# Nanobody design against a Formosa ribosomal subunit interface protein

The site on this ribosomal subunit interface protein from Formosa posed a mixed chemical problem. Its strands presented leucine and valine side chains among charged lysines and glutamates, along with exposed backbone groups. A binder had to cover the nonpolar surface while replacing the hydrogen bonds that nearby polar groups would otherwise make with water.

Target sequence: MELQFEYVNIPKNNYFEYLAEEHLNPLAKKFPIVIEAKVLFKVENTSVNIDNVCLINLKTKESSIVVEAHETSIEQAIHKTSKSLENELQNTYKNN

Starting nanobody: QGQLVESGGGLVQPGGSLRLSCADAGDTRYVTALAWYRQAPGKERELVARILSGGSTRYADFVKGRFTISRDNAKSTLYLQMNSLKPEDTAMYYCARIDWESLTGGDEVYWGQGTRVTVSA

Backbone model:
Amino acid sequence: MELQFEYVNIPKNNYFEYLAEEHLNPLAKKFPIVIEAKVLFKVENTSVNIDNVCLINLKTKESSIVVEAHETSIEQAIHKTSKSLENELQNTYKNN
Amino acid sequence: QGQLVESGGGLVQPGGSLRLSCADAGDTRYVTALAWYRQAPGKERELVARILSGGSTRYADFVKGRFTISRDNAKSTLYLQMNSLKPEDTAMYYCARIDWESLTGGDEVYWGQGTRVTVSA
Repeated sequence: MELQFEYVNIPKNNYFEYLAEEHLNPLAKKFPIVIEAKVLFKVENTSVNIDNVCLINLKTKESSIVVEAHETSIEQAIHKTSKSLENELQNTYKNN
Repeated sequence: QGQLVESGGGLVQPGGSLRLSCADAGDTRYVTALAWYRQAPGKERELVARILSGGSTRYADFVKGRFTISRDNAKSTLYLQMNSLKPEDTAMYYCARIDWESLTGGDEVYWGQGTRVTVSA
């Protein structure tokens, strides 16, 4: 499926894009209603920590499913957002 | 799209609870995120909680598990359950719609009129 990547306060990183593709492409195969996704990677400072943020806007034929995660690494944020998307797709559309 | 209309504010003692509601919060097909913000006198408006169309939630650090954001898509209504209220929670509370550009660094937020919460003995 088509993926578009954006970066805020963090340089472009091909490894993050590879991980996002590895998590998201299987979802598009499992749920044919999925068309494309926008993926944003961001680093934020909080009063306590540095947050590593992944936001995903997954477009389907019917709607958009938007998820986010704030984790100790971008890799963990990718994993958590991908899991949230899978759960929402299963709850809404049931595979097969 | 209708106007965001907040309700459920009021005067409550410390340790008490309130449930805020926001009517006409929007159709999930067109709304990226819904949020509660607050503004205390003399302070800037600040995020309290947000919920994305995919169900992800985020809370400001000061919430510390006391508040819960939720939505009822069938009623197009956003809620904020507020427990263990403190005097510091005294503020005007606003419902908001946030688009993708605002989540990713833009400024476009559509605000409601607000509902007042006062926490005092």

All structures and binding effects here were computed rather than measured, and may be mistaken. Numbering runs sequentially along each chain, without an antibody scheme.

At the start, the binder's CDR2 loop lay along a target strand. Its Ser53 and Gly54 hydrogen-bonded to the target backbone, Leu52 rested on target Val66, Val67 and Glu68, and Arg50 formed a salt bridge with that glutamate. In CDR3, Trp100 covered target Leu40, Leu55, Ile56, Asn57 and Val66. Each trial changed the binder and was compared with the reference, the best design up to that point.

Trial 1. Leu52Met and Ser53Tyr in CDR2, with Leu103Val in CDR3, ranked far lower than the starting design. Leu52 had covered target Val66 through Glu68, Ser53 had bonded to the backbone of target Ser64 and Val66, and Leu103 had touched target Leu55. The variant could not be placed reliably. Tyrosine probably could not reproduce serine's short reach to the backbone, though no change was tested alone.

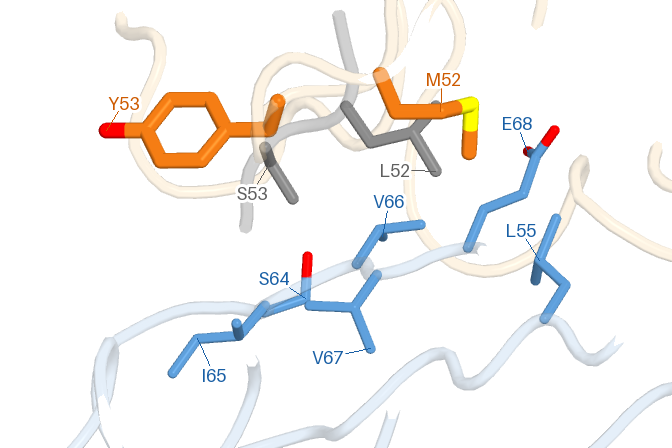
Leu52Met and Ser53Tyr beside target Ser64 through Glu68, with old side chains gray, new ones orange and target residues blue. In every panel, a dashed line is a polar contact in that particular model; a bond that most other predictions lack is treated as absent in the text.

Trial 2. The calculation strongly disfavored Arg50Ser with Gly55Tyr, both in CDR2. Arg50 had paired with target Glu68, while Gly55 had only grazed target Val66. No dependable pose emerged. Serine has neither the charge nor the length for that salt bridge, and tyrosine may have strained the loop.

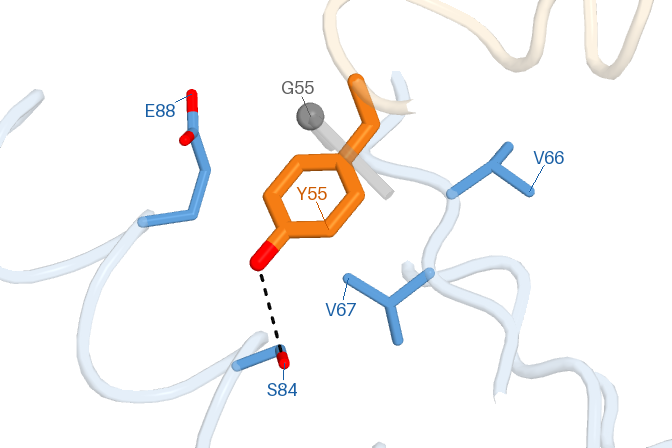
Gly55Tyr near target Val66, Val67, Ser84 and Glu88.

Trial 3. Gly54Met, Trp100Lys and Thr104Ile gave a much poorer predicted binder. Gly54 had bonded backbone to backbone with target Val66, and Trp100 and Thr104 had shared target Leu40. The new binding geometry was uncertain, but putting a charge where a broad ring had covered nonpolar surface was plausibly costly.

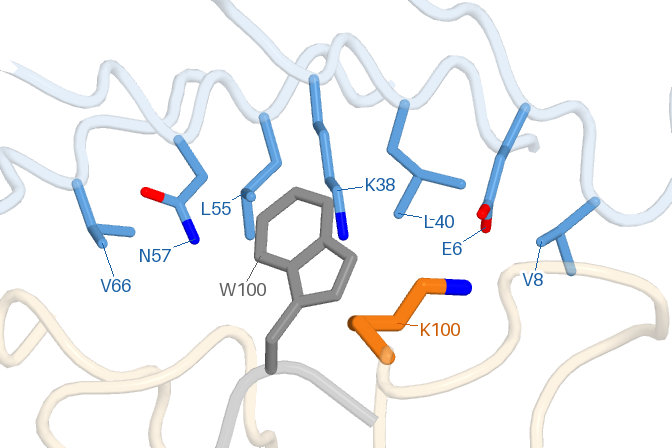
Trp100Lys among target Lys38, Leu40, Leu55, Asn57 and Val66.

Trial 4. Tyr30Phe and Thr32Ala in CDR1 had a positive predicted effect, and both entered the reference. Tyr30 had made no lasting contact, whereas Phe30 lay against target Lys59, Glu62 and Ser63. Ala32 kept only a trace of threonine's contact with target Val66, and binder Ser56 lost its hold on target Val67 and Glu68. The new ring packing apparently outweighed these losses, perhaps because the smaller alanine let CDR1 settle differently.

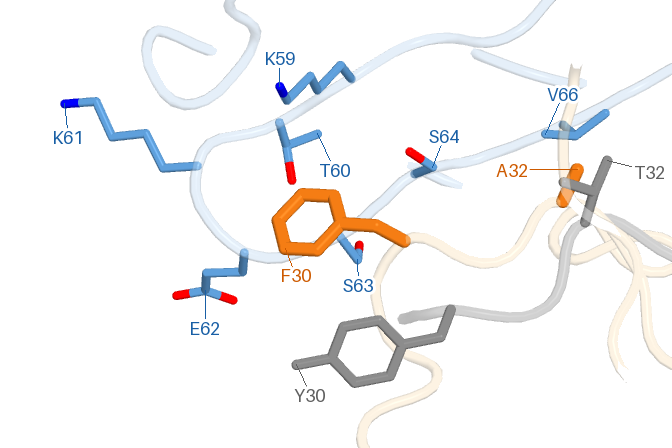
Tyr30Phe and Thr32Ala with target Lys59 through Ser64 and Val66.

Trial 5. Ser56Asn, Arg58Asn and Thr104Val ranked higher and were all carried forward. Ser56 had merely brushed target Glu68, but Asn56 packed against it and bonded to its backbone. Asn58 exchanged arginine's contacts with target Glu68 and His70 for a hydrogen bond to Glu68. Val104 met target Leu40 as threonine had, with a methyl in place of the hydroxyl. Either the added CDR2 bonds or the better nonpolar match could have helped.

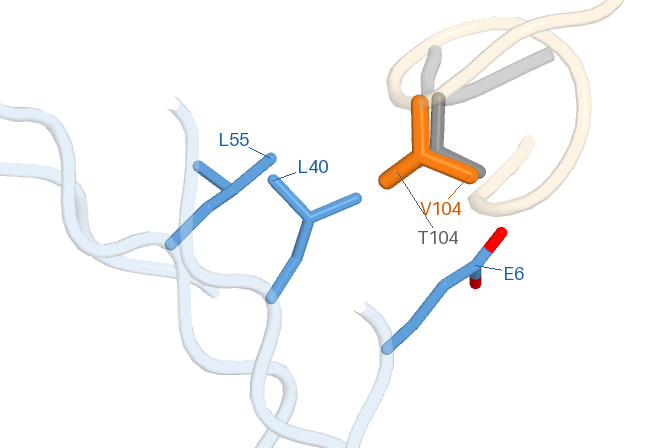
Thr104Val beside target Glu6, Leu40 and Leu55.

Trial 6. The predicted effect of Arg29His and Ala32Trp in CDR1 was strongly negative. Arg29 had touched target Ser63 and paired its backbone with target Ser64, while Ala32 by now rested on target Val66. The variant had no trustworthy placement. Tryptophan may have been too large for the space that alanine occupied.

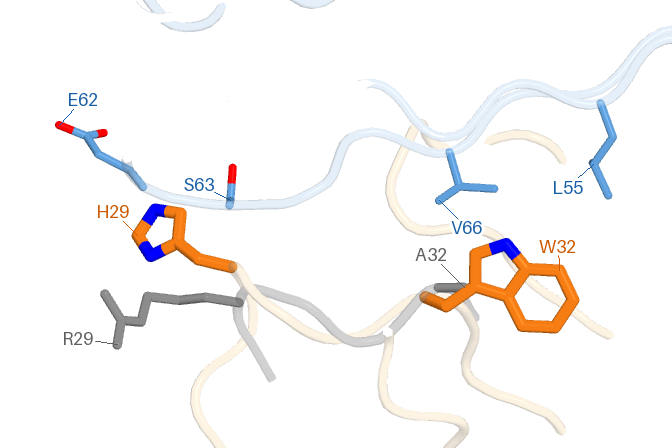
Ala32Trp and Arg29His laid onto the reference pose, near target Leu55, Glu62, Ser63 and Val66.

Trial 7. Phe30Tyr, Leu34Met and Asn58Arg left the ranking essentially unchanged and were not adopted. Tyr30 kept phenylalanine's contacts, reached target Ser64 and bonded to the backbone of target Lys61. Arg58 replaced a hydrogen bond to target Glu68 with a salt bridge and regained target His70. Position 34 stayed out of the interface. The extra polar contacts brought no net gain, possibly because they only repaid the cost of displacing water.

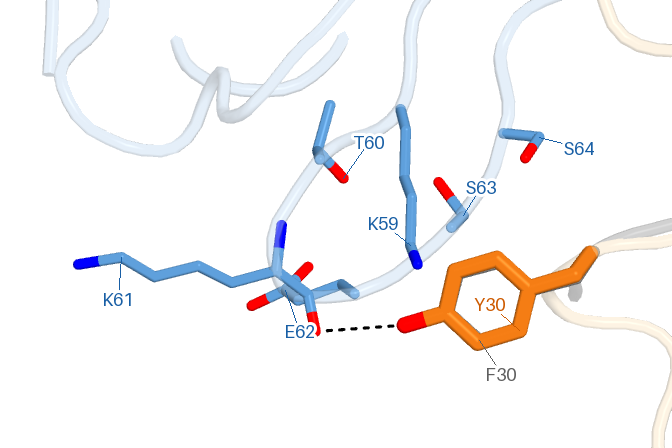
Phe30Tyr alongside target Lys59 through Ser64.

Trial 8. Leu52Ser with Trp100Tyr was heavily disfavored. Both original side chains had packed against target Val66, with Trp100 also spanning target Lys38 and Leu55 through Asn57. No reliable complex was predicted. The smaller replacements probably covered too little of this surface, even though tyrosine remained aromatic.

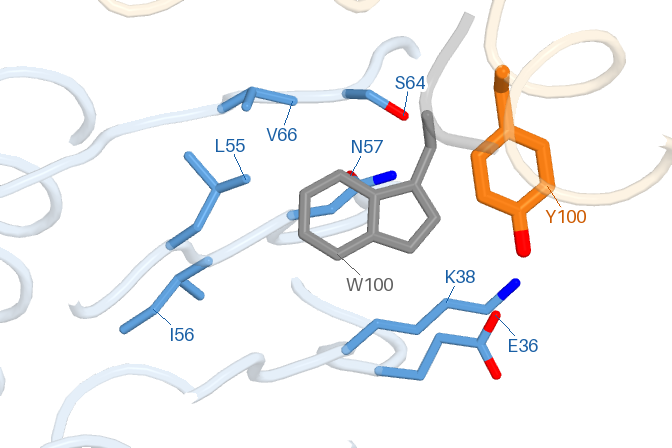
Trp100Tyr laid onto the reference pose, near target Lys38, Leu55, Asn57 and Val66.

Trial 9. Phe30Thr and Leu52Phe ranked far below the reference. Thr30 lost the ring's contacts with target Lys59, Glu62 and Ser63, and Phe52 retained target Val66 and Glu68 but not Val67. Binder Arg29 also lost its backbone bond to target Ser64, and binder Asn56 its packing on target Glu68. This suggested that both loops had loosened.

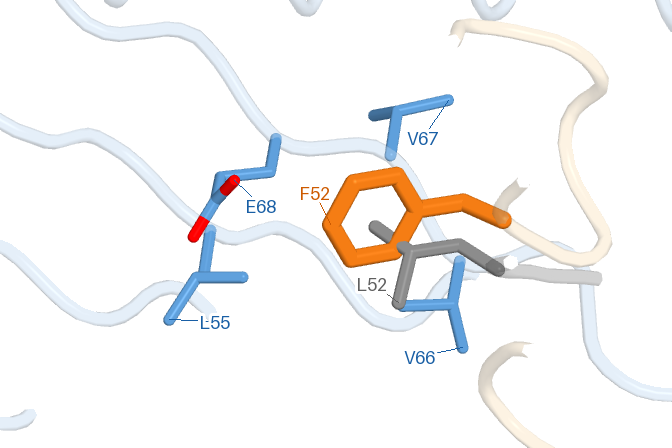
Leu52Phe with target Leu55, Val66, Val67 and Glu68.

Trial 10. Together, Phe30Gln, Arg50Lys and Gly54Leu made a much poorer predicted binder. The old residues had supplied packing around target Glu62, the salt bridge to target Glu68 and the backbone bond to target Val66, respectively. New contacts could not be assigned. Lysine preserved the charge, so the missing ring or added bulk at position 54 seemed likelier causes.

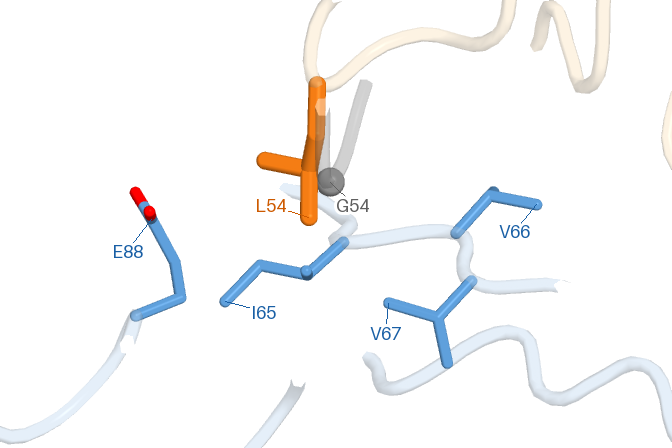
Gly54Leu near target Ile65, Val66, Val67 and Glu88.

Trial 11. Asn56Tyr, Trp100Ser and Leu103Ile had a large negative predicted effect. Asn56 had bonded to the backbone of target Glu68, and both CDR3 residues had covered target Leu55. The model found no convincing arrangement. Shrinking tryptophan to serine removed the most nonpolar surface and may have mattered most.

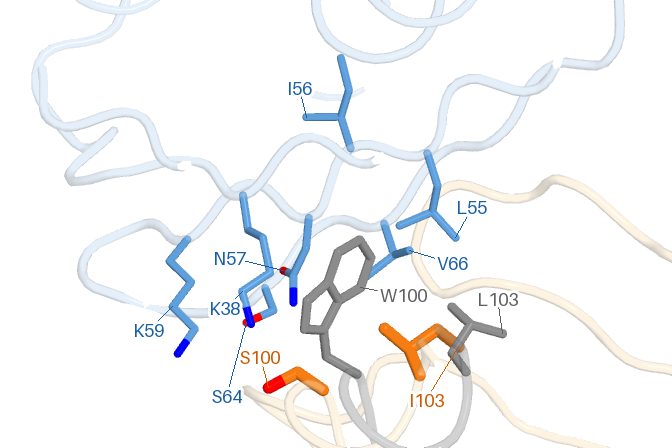
Trp100Ser and Leu103Ile with target Lys38, Leu55, Asn57 and Val66.

Trial 12. The variant with Arg29Glu, Leu52Trp and Leu103Trp ranked much lower. Arg29 had lain against target Ser63, Leu52 against target Val66 through Glu68, and Leu103 against target Leu55. The pose became uncertain. The tryptophans may have crowded the strands, and the new glutamate may have been repelled by target Glu62.

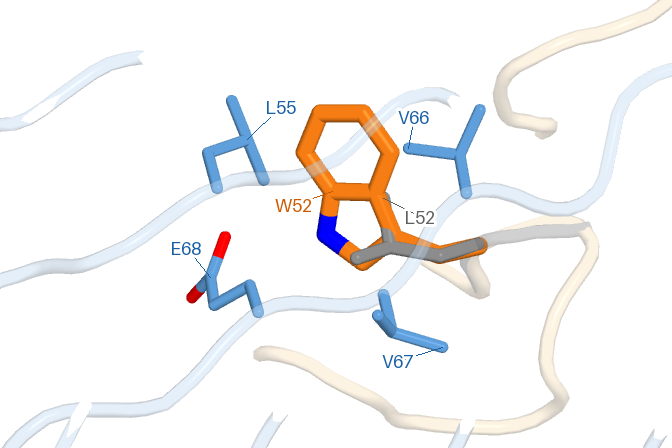
Leu52Trp laid onto the reference pose, beside target Leu55 and Val66 through Glu68.

Trial 13. Gly54Ala, Asn58Ser and Leu103Trp were strongly disfavored by the calculation. Gly54 and Asn58 had hydrogen-bonded to target Val66 and Glu68, respectively, and Leu103 had met target Leu55. No secure pose remained. Even a methyl might have obstructed the close backbone pairing, although the bulky tryptophan was an equally plausible cause.

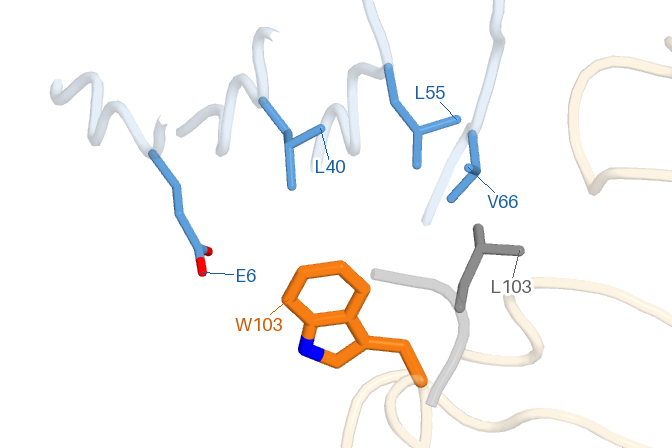
Leu103Trp laid onto the reference pose, near target Glu6, Leu40, Leu55 and Val66.

Trial 14. With Arg29Leu, Leu52Tyr and Trp100Leu, predicted binding was far poorer. The replaced residues had linked all three CDRs to the target, around its Ser63, Val66 and Leu55. The variant's position was unresolved. Leucine kept position 100 nonpolar, but probably could not match the breadth of tryptophan's flat ring.

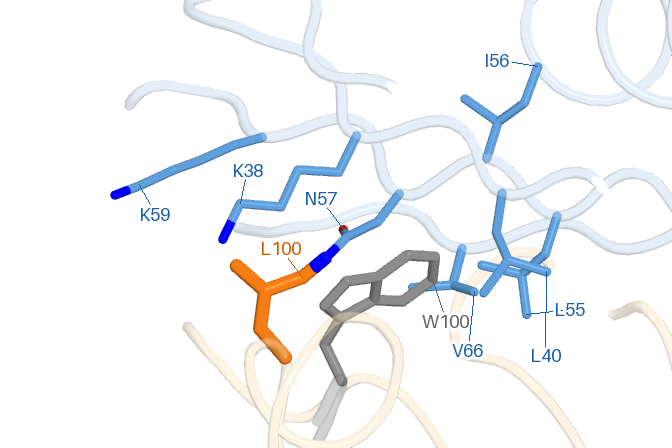
Trp100Leu among target Lys38, Leu40, Leu55, Asn57 and Val66.

Trial 15. Phe30Tyr, Ala32Thr and Asn56Ser, all returns to starting residues, ranked far lower. Positions 30 and 32 lost steady contact with the target's Lys59 to Ser63 region and Val66, respectively. Ser56 kept the backbone bond to target Glu68 without asparagine's packing. Since Tyr30 had packed well alongside Ala32 in trial 7, the ring's seating seemed to depend on its surroundings, perhaps on a small residue at 32.

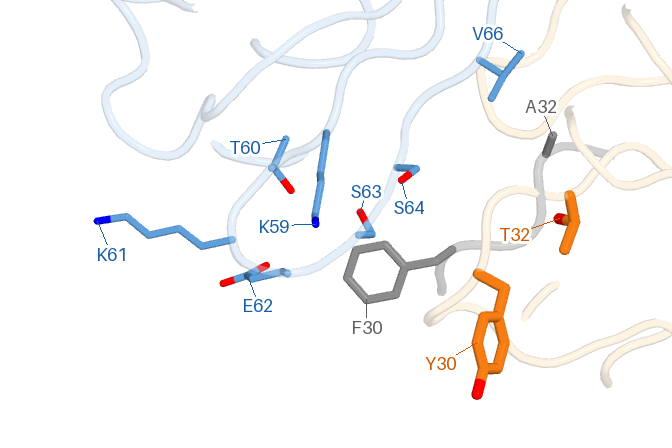
Phe30Tyr and Ala32Thr with target Lys59 through Ser64 and Val66.

Trial 16. For Phe30Gly and Gly55Tyr, the predicted effect was sharply negative. Gly30 gave up the packing on target Lys59, Glu62 and Ser63, and binder Arg29 lost target Ser63 and Ser64. Tyr55 reached the helix residue Glu88 of the target, where glycine had only skimmed Val66, but this evidently did not compensate. As in trial 9, the ring at 30 appeared to support its neighbor's backbone bond.

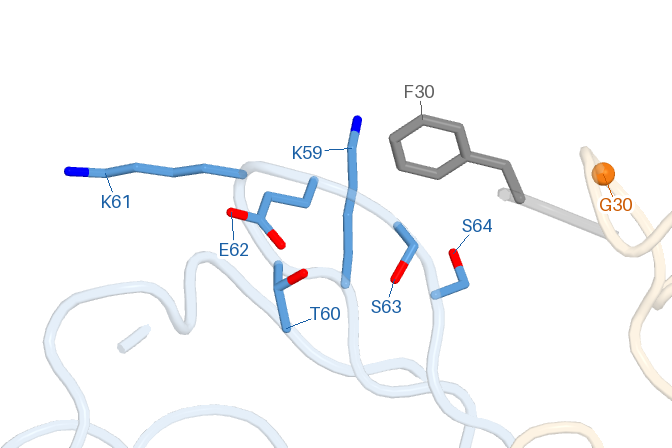
Phe30Gly beside target Lys59 through Ser64.

Trial 17. The calculation favored Asn58Lys in CDR2 with Ile98Leu and Val109Pro in CDR3, and this variant became the reference. Lys58 lost asparagine's bond to target Glu68, and positions 98 and 109 had no steady target contact before or after. Elsewhere, binder Trp100 gained a hydrogen bond to target Glu6, while binder Ala32 stopped packing on target Val66. Direct contacts at the changed positions did not explain the gain, which may have come from reshaping or stiffening CDR3.

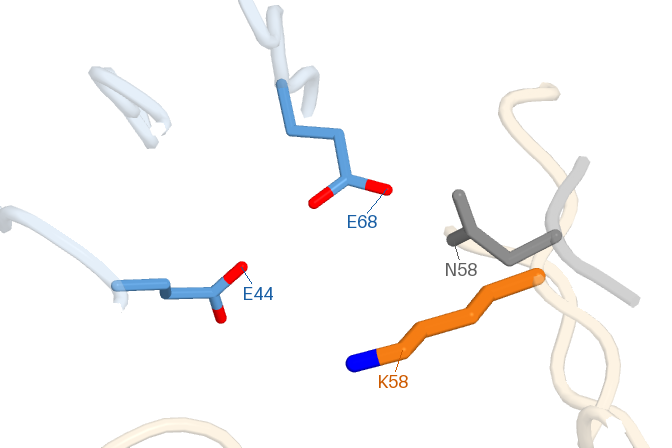
Asn58Lys with target Glu44 and Glu68.

Trial 18. Val31His, Gly54Lys and Leu103Trp produced a much poorer predicted binder. Val31 had lightly touched target Ser64, Gly54 had paired with the backbone of target Val66, and Leu103 had rested on target Leu55. The complex could not be modelled with confidence. Crowding at 54 or 103 was again a reasonable inference.

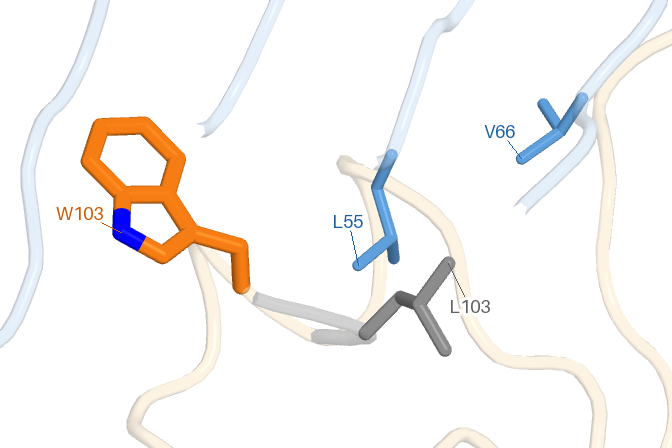
Leu103Trp laid onto the reference pose, beside target Leu55 and Val66.

The best design overall came from trial 17 and ranked far higher than the start, with a confidently predicted interface. It carried Tyr30Phe, Thr32Ala, Ser56Asn, Arg58Lys, Ile98Leu, Thr104Val and Val109Pro.

Final nanobody: QGQLVESGGGLVQPGGSLRLSCADAGDTRFVAALAWYRQAPGKERELVARILSGGNTKYADFVKGRFTISRDNAKSTLYLQMNSLKPEDTAMYYCARLDWESLVGGDEPYWGQGTRVTVSA

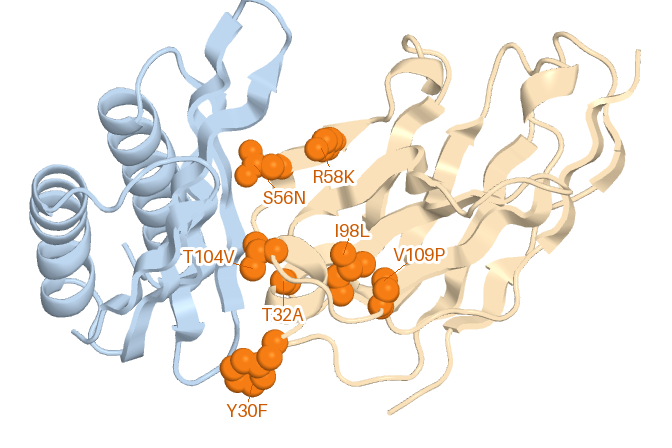
The whole final complex, with the target pale blue, the binder pale orange and side chains that differ from the start as orange spheres.

The predictions favored a binder that followed the target strand from Ser64 to Glu68 closely. Binder Arg29, Ser53, Gly54 and Asn56 supplied hydrogen bonds to its backbone, Leu52 provided medium-sized nonpolar packing, and Arg50 answered the charge of target Glu68. The target's Leu40 and Leu55 patch was best covered by a broad tryptophan at binder position 100, flanked by aliphatic residues at 103 and 104. The target loop around Glu62 suited an aromatic ring at binder position 30, accompanied by alanine at 32. Position 58 accepted arginine, asparagine or lysine, and extra polar contacts did not by themselves ensure a higher rank.

The predictions disfavored every variant that replaced binder Leu52, Gly54 or Trp100, removed the ring at 30, altered Arg29 or Arg50, or placed a large aromatic residue at 32, 53, 55 or 103. Because changes always came in groups, these were patterns across trials, and each residue's own share remained an inference.